The N-terminal domain of human VPS28 presents a chemically mixed site, in which hydrophobic side chains lie among acidic and basic ones on helices and neighboring loops. A binder has to cover the nonpolar surface without stripping water from charged groups that it cannot pair. The binder here is a nanobody of 124 residues, numbered sequentially along the chain rather than by an antibody scheme.

Target sequence: APGNKPELYEEVKLYKNAREREKYDNMAELFAVVKTMQALEKAYIKDCVSPSEYTAACSRLLVQYKAAFRQVQGSEISSIDEFCRKFRLDCPLAMERIKEDRPITIKD

Starting nanobody: AVQLQASGGGFVQPGGSLRLSCAASGFTSSISAAGWFRQAPGKEREFVSYIFSSSGTTYYEDSVKGRFTISRDNSKNTVYLQMNSLRAEDTATYYCAARSRYSSYGSGSAYDYWGQGTQVTVSS

Backbone model:
């Protein structure tokens, strides 16, 4: 492990160990997926992407979201709302898509 | 089909206020969302504001956030844009748009219906 080396000759490490690094990598992935969902919804609302392009992308992002959230969920983070509060992630459009679990273009 | 009629534009001085209206007629129960766009001469049309019919969730372009408020009166089938603290750069033709929950999305646009524009001019 990186922490076993003499301090004088070690490079500065951003993480204490491999398990902590994996935790932050998982949180970074979830953060990125949520931000991307928000940006995609904005682009659709602004009429900057076609409905078909939007539908394909939003569907893929919802699948990615579910996988990413599963990897983050645990004792520290129990819900997506808690995650967004912790990281000050203000993505109300993405939250609507997550709640409905479908692109806006797909009927219930 | 749905027809949209935008109105309420006019000439105001900087700092002034206007309220735009977008009255819908026809099969208005099909409308799932509405928004406002604007276009100044020589510029591309840009997004201003959006409202979901079911949740009432709103969204604003950054340049108008805090100054403009979109709202809806379902009993009148009308969407409003309250514009406060108007600036010269808000001068444009304003268009309302609506999305149908029954859209086939064949037009390639997120919005199925567009109103005629209403002119807003902000000048000292």
């Amino acid at each position: 492990a990186p922490g076993n080396k003499p301090e004088l000759y070690e490079e500065v490490k951003l993480y204490k160990n491999a398990r902590e690094r994996e935790k932050y990598d998982n949180m970074a992935e979830l953060f990125a997926v949520v931000k991307t969902m928000q940006a995609l919804e904005k682009a659709y609302i602004k009429d900057c992407v076609s409905p078909s392009e939007y539908t394909a992308a939003c569907s893929r992002l919802l699948v990615q979201y579910k996988a990413a959230f599963r990897q983050v969920q645990g004792s520290e983070i129990s819900s997506i709302d808690e995650f967004c509060r912790k990281f000050r992630l203000d993505c109300p459009l993405a939250m609507e898509r997550i709640k409905e679990d479908r692109p806006i273009t797909i009927k219930d | 089909a749905v027809q949209l009629q935008a109105s309420g534009g006019g000439f105001v001085q900087p700092g002034g206020s206007l309220r735009l209206s977008c009255a819908a007629s026809g099969f208005t129960s099909s409308i799932s969302a509405a928004g406002w766009f604007r276009q100044a001469p020589g510029k591309e049309r840009e997004f201003v504001s959006y409202i979901f019919s079911s949740s009432g969730t709103t969204y604003y372009e950054d340049s108008v956030k805090g100054r403009f408020t979109i709202s809806r009166d379902n009993s009148k089938n009308t969407v409003y844009l309250q514009m406060n603290s108007l600036r010269a750069e808000d001068t444009a033709t304003y268009y309302c748009a609506a999305r149908s929950r029954y859209s086939s999305y064949g037009s390639g646009s997120a919005y199925d219906y567009w109103g005629q524009g209403t002119q807003v001019t902000v000048s000292s």

All structures, and all gains, losses and neutral effects, are computed estimates rather than measurements.

At the start, the nanobody's framework meets target I45, K46 and D47 through F37, F47 and salt bridges from R45 and E61. CDR2 reaches target L93, E96 and I104, while CDR3 contacts target Y44, D47, P51 and T105. Each mutant is built from and compared with the baseline, the best design so far.

The first substitution is A to H at position 110 in CDR3, where alanine rests against target Y44 and D47 and its backbone hydrogen-bonds to D47. Here histidine lowers predicted binding. It keeps the backbone bond, but its packing shifts to target Y44, I45 and I104. The ring may be too large to sit where the methyl group does. The baseline stays.

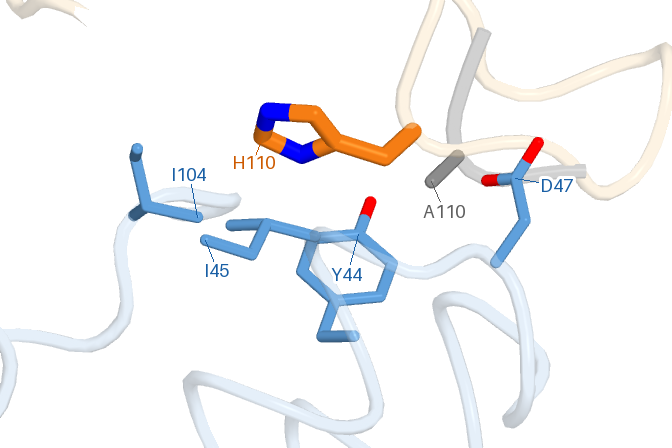
A to H at position 110, with the old side chain in gray, the new one in orange, and target Y44, I45, D47 and I104 in blue. In every panel, a dashed line is a polar contact in that particular model; the text counts only contacts that most of the models share.

The next mutant pairs Y to W at position 102 with G to N at position 108, both in CDR3. The tyrosine only grazes target K107, and the glycine target S50 and P51. Applied to this binder, the pair is predicted to be neutral for binding and is not kept. Tryptophan lies against target K107 and asparagine brushes P51, but binder Y105 loses its packing, so the loop seems to trade contacts.

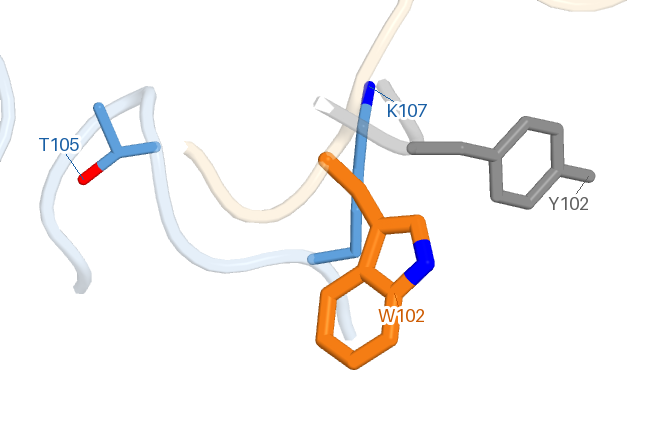
Y to W at position 102 near target T105 and K107, with the old binder laid onto the new pose.

Y to H at position 105 replaces a CDR3 ring that lies on target P51 and T105. The computed outcome is a complex of about the same stability, and tyrosine stays. Histidine keeps both contacts and hydrogen-bonds to the backbone of target T105. A smaller ring can apparently do the same job.

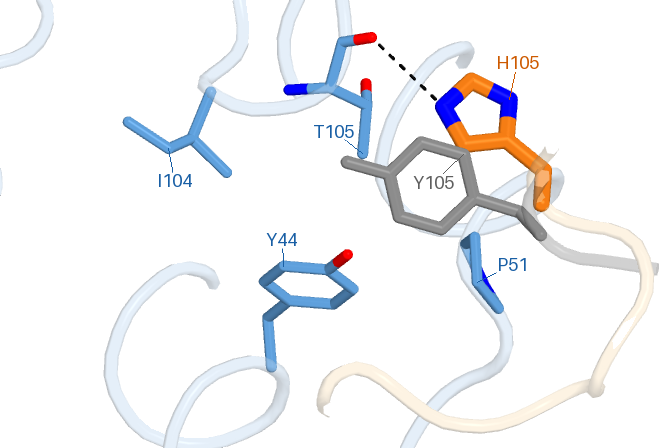
Y to H at position 105, with target Y44, P51, I104 and T105.

F to Y at position 52 in CDR2 comes with A to P at position 110. The phenylalanine touches target I104, and the alanine target Y44 and D47. Here the pair lowers modelled binding and is dropped. The tyrosine hydrogen-bonds to target E41 and packs more widely, but binder positions 109 and 110 both lose their hydrogen bonds to target D47. Proline has no backbone NH to donate, a plausible cause, although neither substitution is isolated.

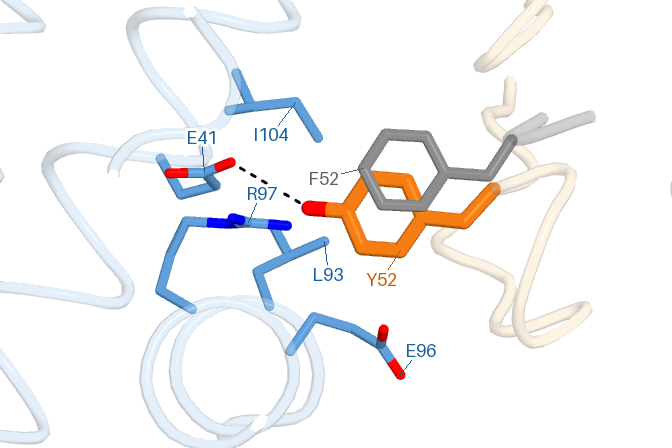
F to Y at position 52, with target E41, L93, E96, R97 and I104.

S to G at position 107 removes a CDR3 side chain with no lasting target contact. In this binder the substitution is predicted to be neutral, and the baseline stands. Glycine skims target P51, while binder Y105 gains hydrogen bonds to the backbone of target T105 and I106. Extra loop flexibility may offset those gains.

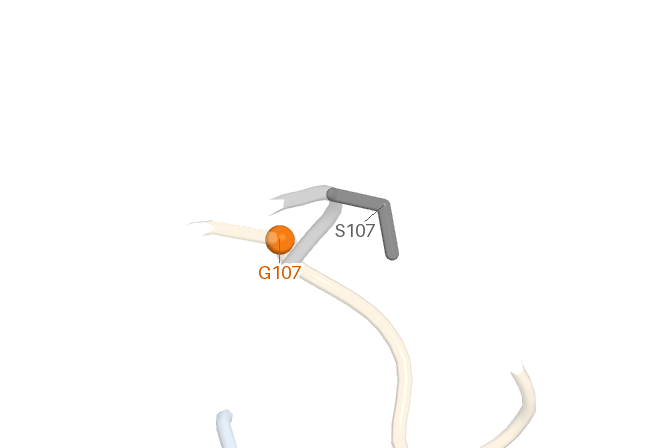
S to G at position 107, with no target residue close enough to draw.

Y to S at position 102 removes the ring that grazes target K107. The estimated outcome is an essentially unchanged complex, so tyrosine remains. Serine is just as peripheral. Binder S103 and S104 gain hydrogen bonds to the target as binder Y105 loses its packing, which suggests that this stretch has several comparable arrangements.

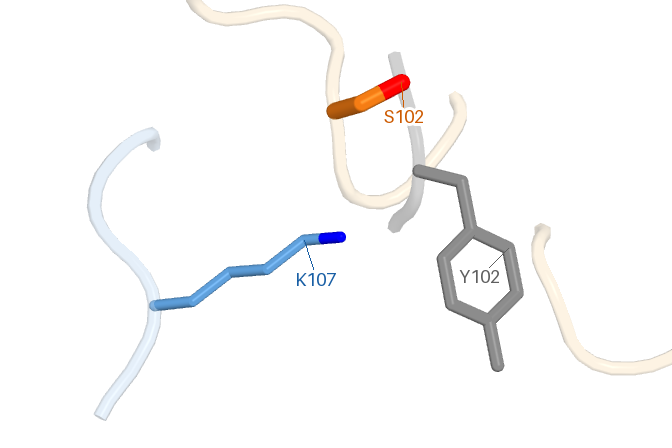
Y to S at position 102, beside target K107.

R to K at position 99 alters a CDR3 residue in faint contact with target Y44 and I104. Here lysine probably lowers predicted binding and is not kept. Its positive charge sits close to that of target K107, and the repulsion may outweigh a new salt bridge between binder R101 and target D108.

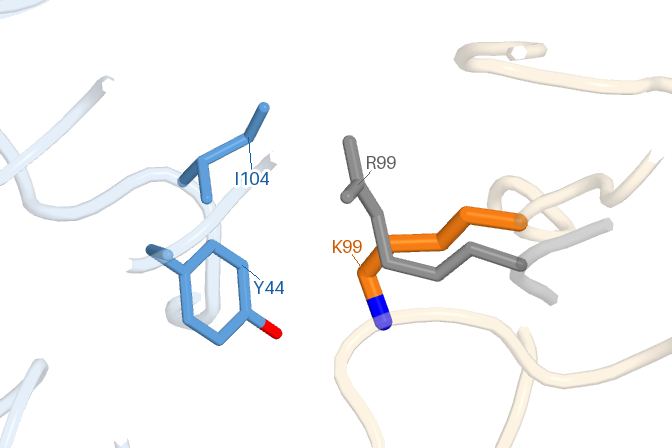
R to K at position 99, with target Y44 and I104.

Y to S at position 105 takes away the ring on target P51 and T105. Applied to this binder, it is predicted to be detrimental, though with some doubt. Serine makes no stable contact with the target, perhaps because it is too short to span this surface. The baseline is still the starting design.

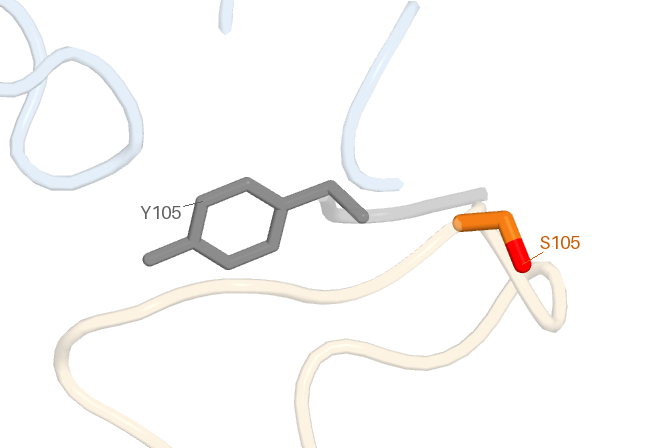
Y to S at position 105, with the old binder laid onto the new pose and no target residue near enough to draw.

A to I at position 110 puts a branched side chain where alanine meets target Y44 and D47. The computed outcome is a destabilized complex, and alanine stays. Isoleucine retains target Y44 and the backbone bond but no longer packs against D47, and binder E61 loses its salt bridge with target K46. Bulk seems poorly tolerated here even when it is nonpolar.

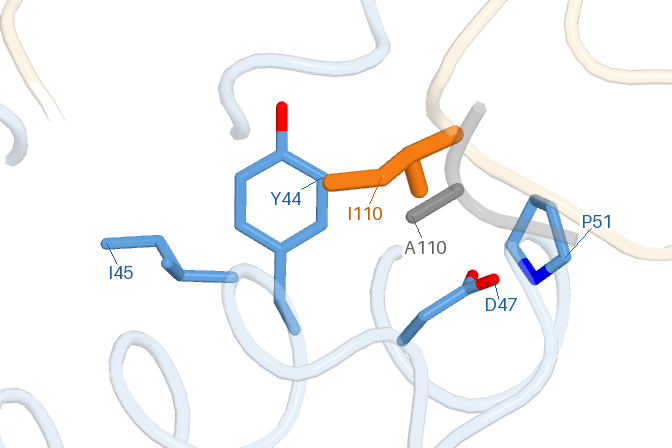
A to I at position 110, with target Y44, I45, D47 and P51.

Within CDR2, F to Y at position 52 is combined with Y to Q at position 59. The old residues touch target I104 and target K42 and L93, respectively. Here the pair raises predicted binding and becomes the baseline. Binder Y52 keeps target I104 and hydrogen-bonds to E100, while binder Q59 lies against target I45 and L93. A hydroxyl that reaches a carboxylate while its ring stays packed could explain the gain, but this mutant cannot apportion the credit.

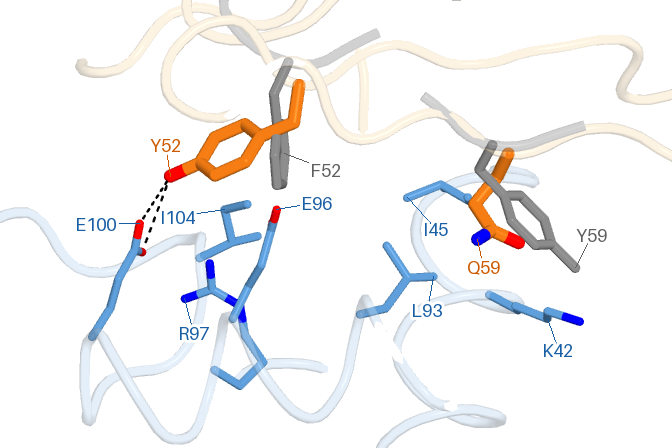
F to Y at position 52 and Y to Q at position 59, with target residues including K42, I45, L93, E100 and I104.

Y to S at position 105 is now paired with S to H at position 109. In this baseline the tyrosine rests on target T105 and I106, and the serine hydrogen-bonds to target D47. Applied together, they are predicted to be detrimental to binding, and neither is kept. Position 105 loses steady contact, and histidine exchanges the D47 bond for a backbone bond to target Y44 and contact with P51. Binder F37 also leaves target K46 and D47. Either substitution could contribute.

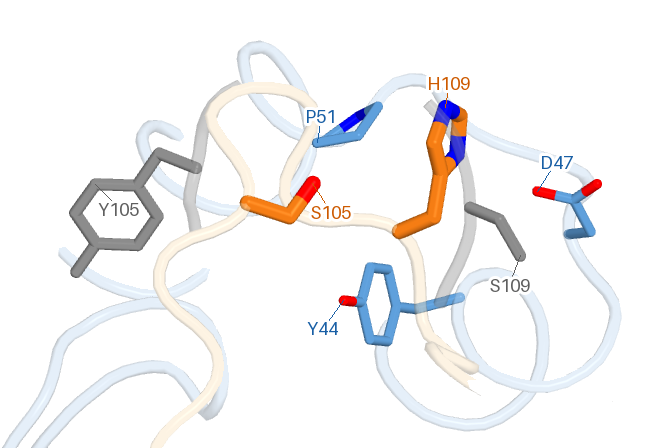
Y to S at position 105 and S to H at position 109, with target Y44, D47 and P51 and the old binder laid onto the new pose.

S to M at position 109, alone, replaces the serine bonded to target D47. The modelled outcome is a less stable complex, so serine stays. Like histidine, methionine contacts target P51 and makes a backbone bond to Y44. Binder A110 loses its own bond to target D47 as well, suggesting that a large residue at 109 pulls this segment away from the aspartate.

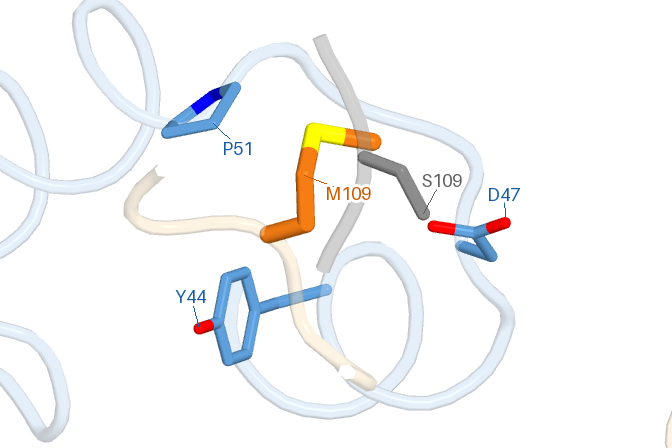
S to M at position 109, with target Y44, D47 and P51.

R to Y at position 99 replaces an arginine that now leans on target Y44. Here predicted binding holds steady, as does the baseline. Tyrosine hydrogen-bonds to the backbone of target I104, but the salt bridge from binder E61 to target K46 disappears. Gains and losses across the interface appear to cancel.

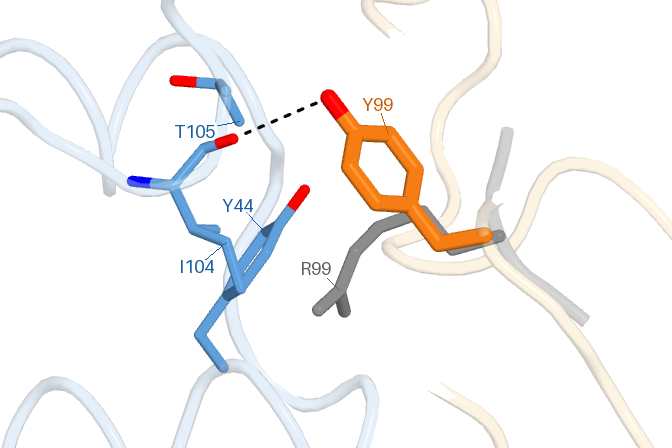
R to Y at position 99, with target Y44, I104 and T105.

Q to Y at position 59 accompanies Y to S at position 105. The glutamine touches target I45 and L93, and the outgoing tyrosine target T105 and I106. Applied to this binder, the pair is predicted to be neutral and is not carried forward. The restored Y59 keeps the glutamine's contacts and hydrogen-bonds to target K42, while serine settles on target P51. This mutant differs from the earlier lone serine mutant at 105 only by binder Y52, which indirectly points to that tyrosine as the useful CDR2 change.

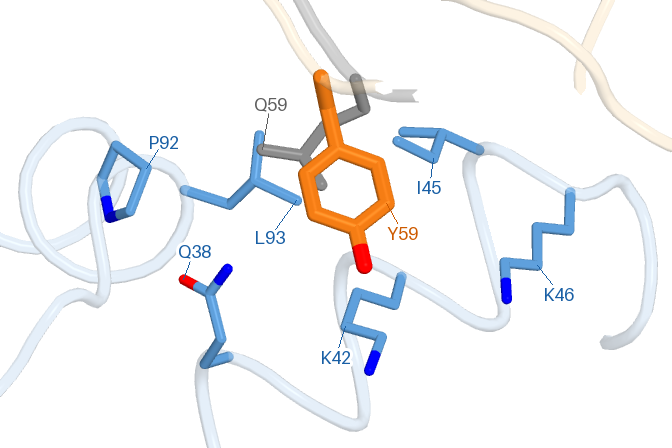
Q to Y at position 59, with target Q38, K42, I45, K46, P92 and L93.

A to K at position 110 brings a long, charged side chain to alanine's place against target Y44 and D47. The computed outcome is a strongly destabilized complex, and the mutant is dropped. No reliable binding arrangement emerges, so there are no new contacts to read. Lysine might seem a partner for the aspartate, but the histidine and isoleucine mutants suggest that there is too little room.

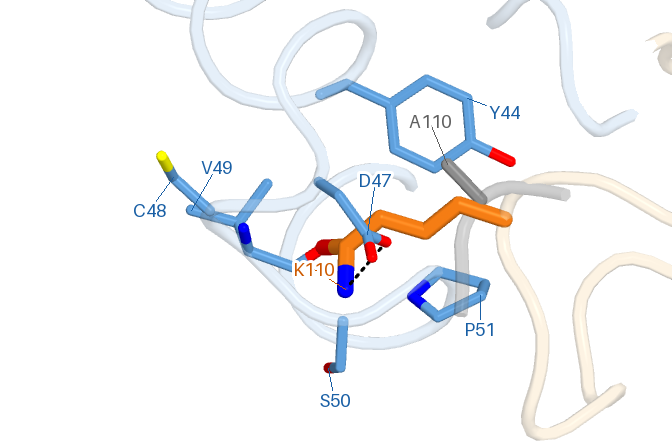
A to K at position 110, with target Y44, D47, C48, V49, S50 and P51.

A to Y at position 33 changes a CDR1 residue that has no consistent contact with the target. Here tyrosine raises predicted binding and joins the baseline. It packs against target Y44 and I104 and hydrogen-bonds to Y44. The ring likely fills space that alanine leaves open, covering nonpolar surface while also finding a polar partner.

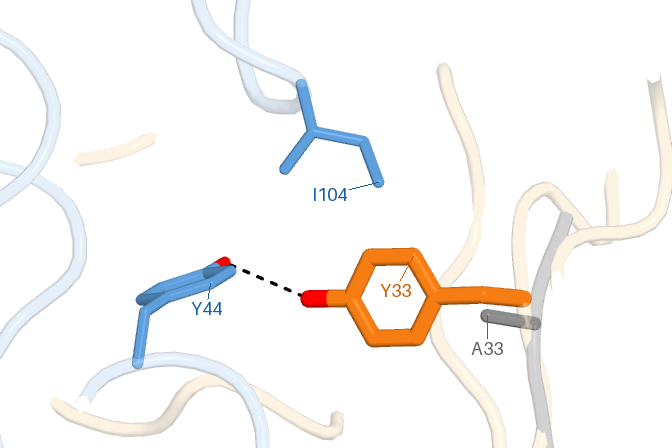
A to Y at position 33, with target Y44 and I104.

Y to L at position 105 replaces a residue that now touches target P51, S52, T105 and I106 and shares a backbone-to-backbone hydrogen bond with S52. The modelled outcome is a stabilized complex, and leucine is carried forward. It keeps that bond and the contacts with target P51, S52 and T105, and reaches T55 in place of I106. Its branched, nonpolar shape may fit this patch better than a flat ring or a short serine.

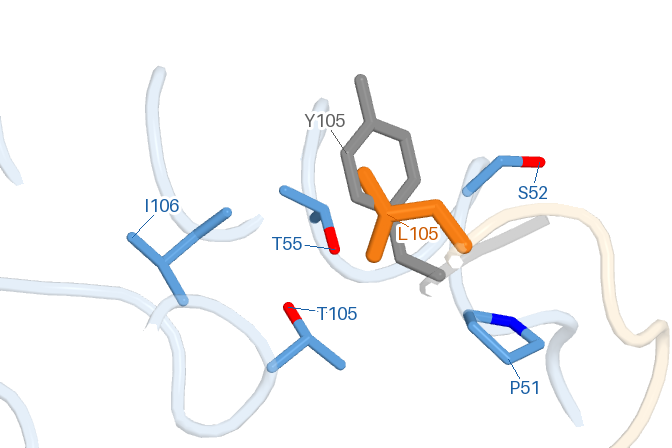
Y to L at position 105, with target P51, S52, T55, T105 and I106.

R to S at position 101 removes a CDR3 charge in glancing contact with target K107. Applied to this binder, it is predicted to be neutral for binding, and arginine stays. Serine is equally marginal. Binder Y52 gains a hydrogen bond to target R97 while binder L105 lets go of target S52, possibly an even exchange.

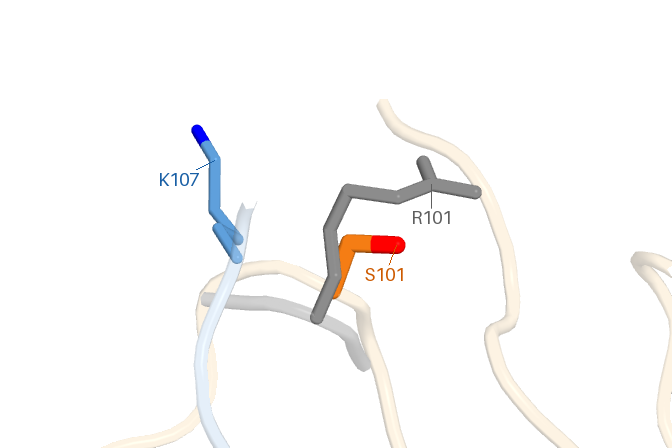
R to S at position 101, beside target K107.

The best design overall carries A to Y at position 33, F to Y at position 52, Y to Q at position 59 and Y to L at position 105. It is predicted to bind far better than the starting nanobody, with a confidently modelled interface.

Final sequence: AVQLQASGGGFVQPGGSLRLSCAASGFTSSISYAGWFRQAPGKEREFVSYIYSSSGTTQYEDSVKGRFTISRDNSKNTVYLQMNSLRAEDTATYYCAARSRYSSLGSGSAYDYWGQGTQVTVSS

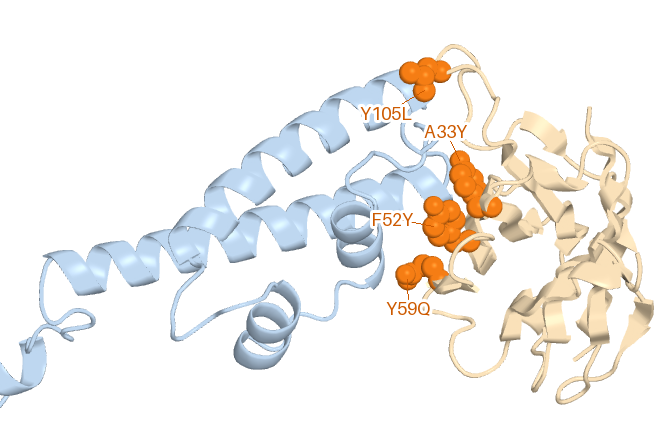
The whole final complex, with the target in pale blue, the binder in pale orange and the side chains that differ from the start as orange spheres.

The predictions favor a binder that fits closely around target Y44 through D47. On the framework, aromatic F37 and F47 cover this stretch, while R45 pairs with target D47 and E61 with target K46, although none of these binder positions is varied. In CDR3, a small hydrogen-bonding serine at 109 and an alanine with a free backbone NH at 110 hold target D47, and Y111 bonds to the backbone of target I45.

Around that center, the models favor tyrosines at binder positions 33 and 52, each packing against target I104 while hydrogen-bonding to target Y44 or E100, respectively. At binder position 105 they prefer leucine, set against target P51, S52, T55 and T105. Binder position 59 covers target I45 and L93, apparently with either glutamine or tyrosine, and the changes tried at 101, 102, 107 and 108 make little difference.

The predictions argue against larger side chains at binder positions 109 and 110, above all lysine at 110. With less certainty, they also disfavor proline at 110, serine at 105, and lysine at 99, where its charge approaches target K107.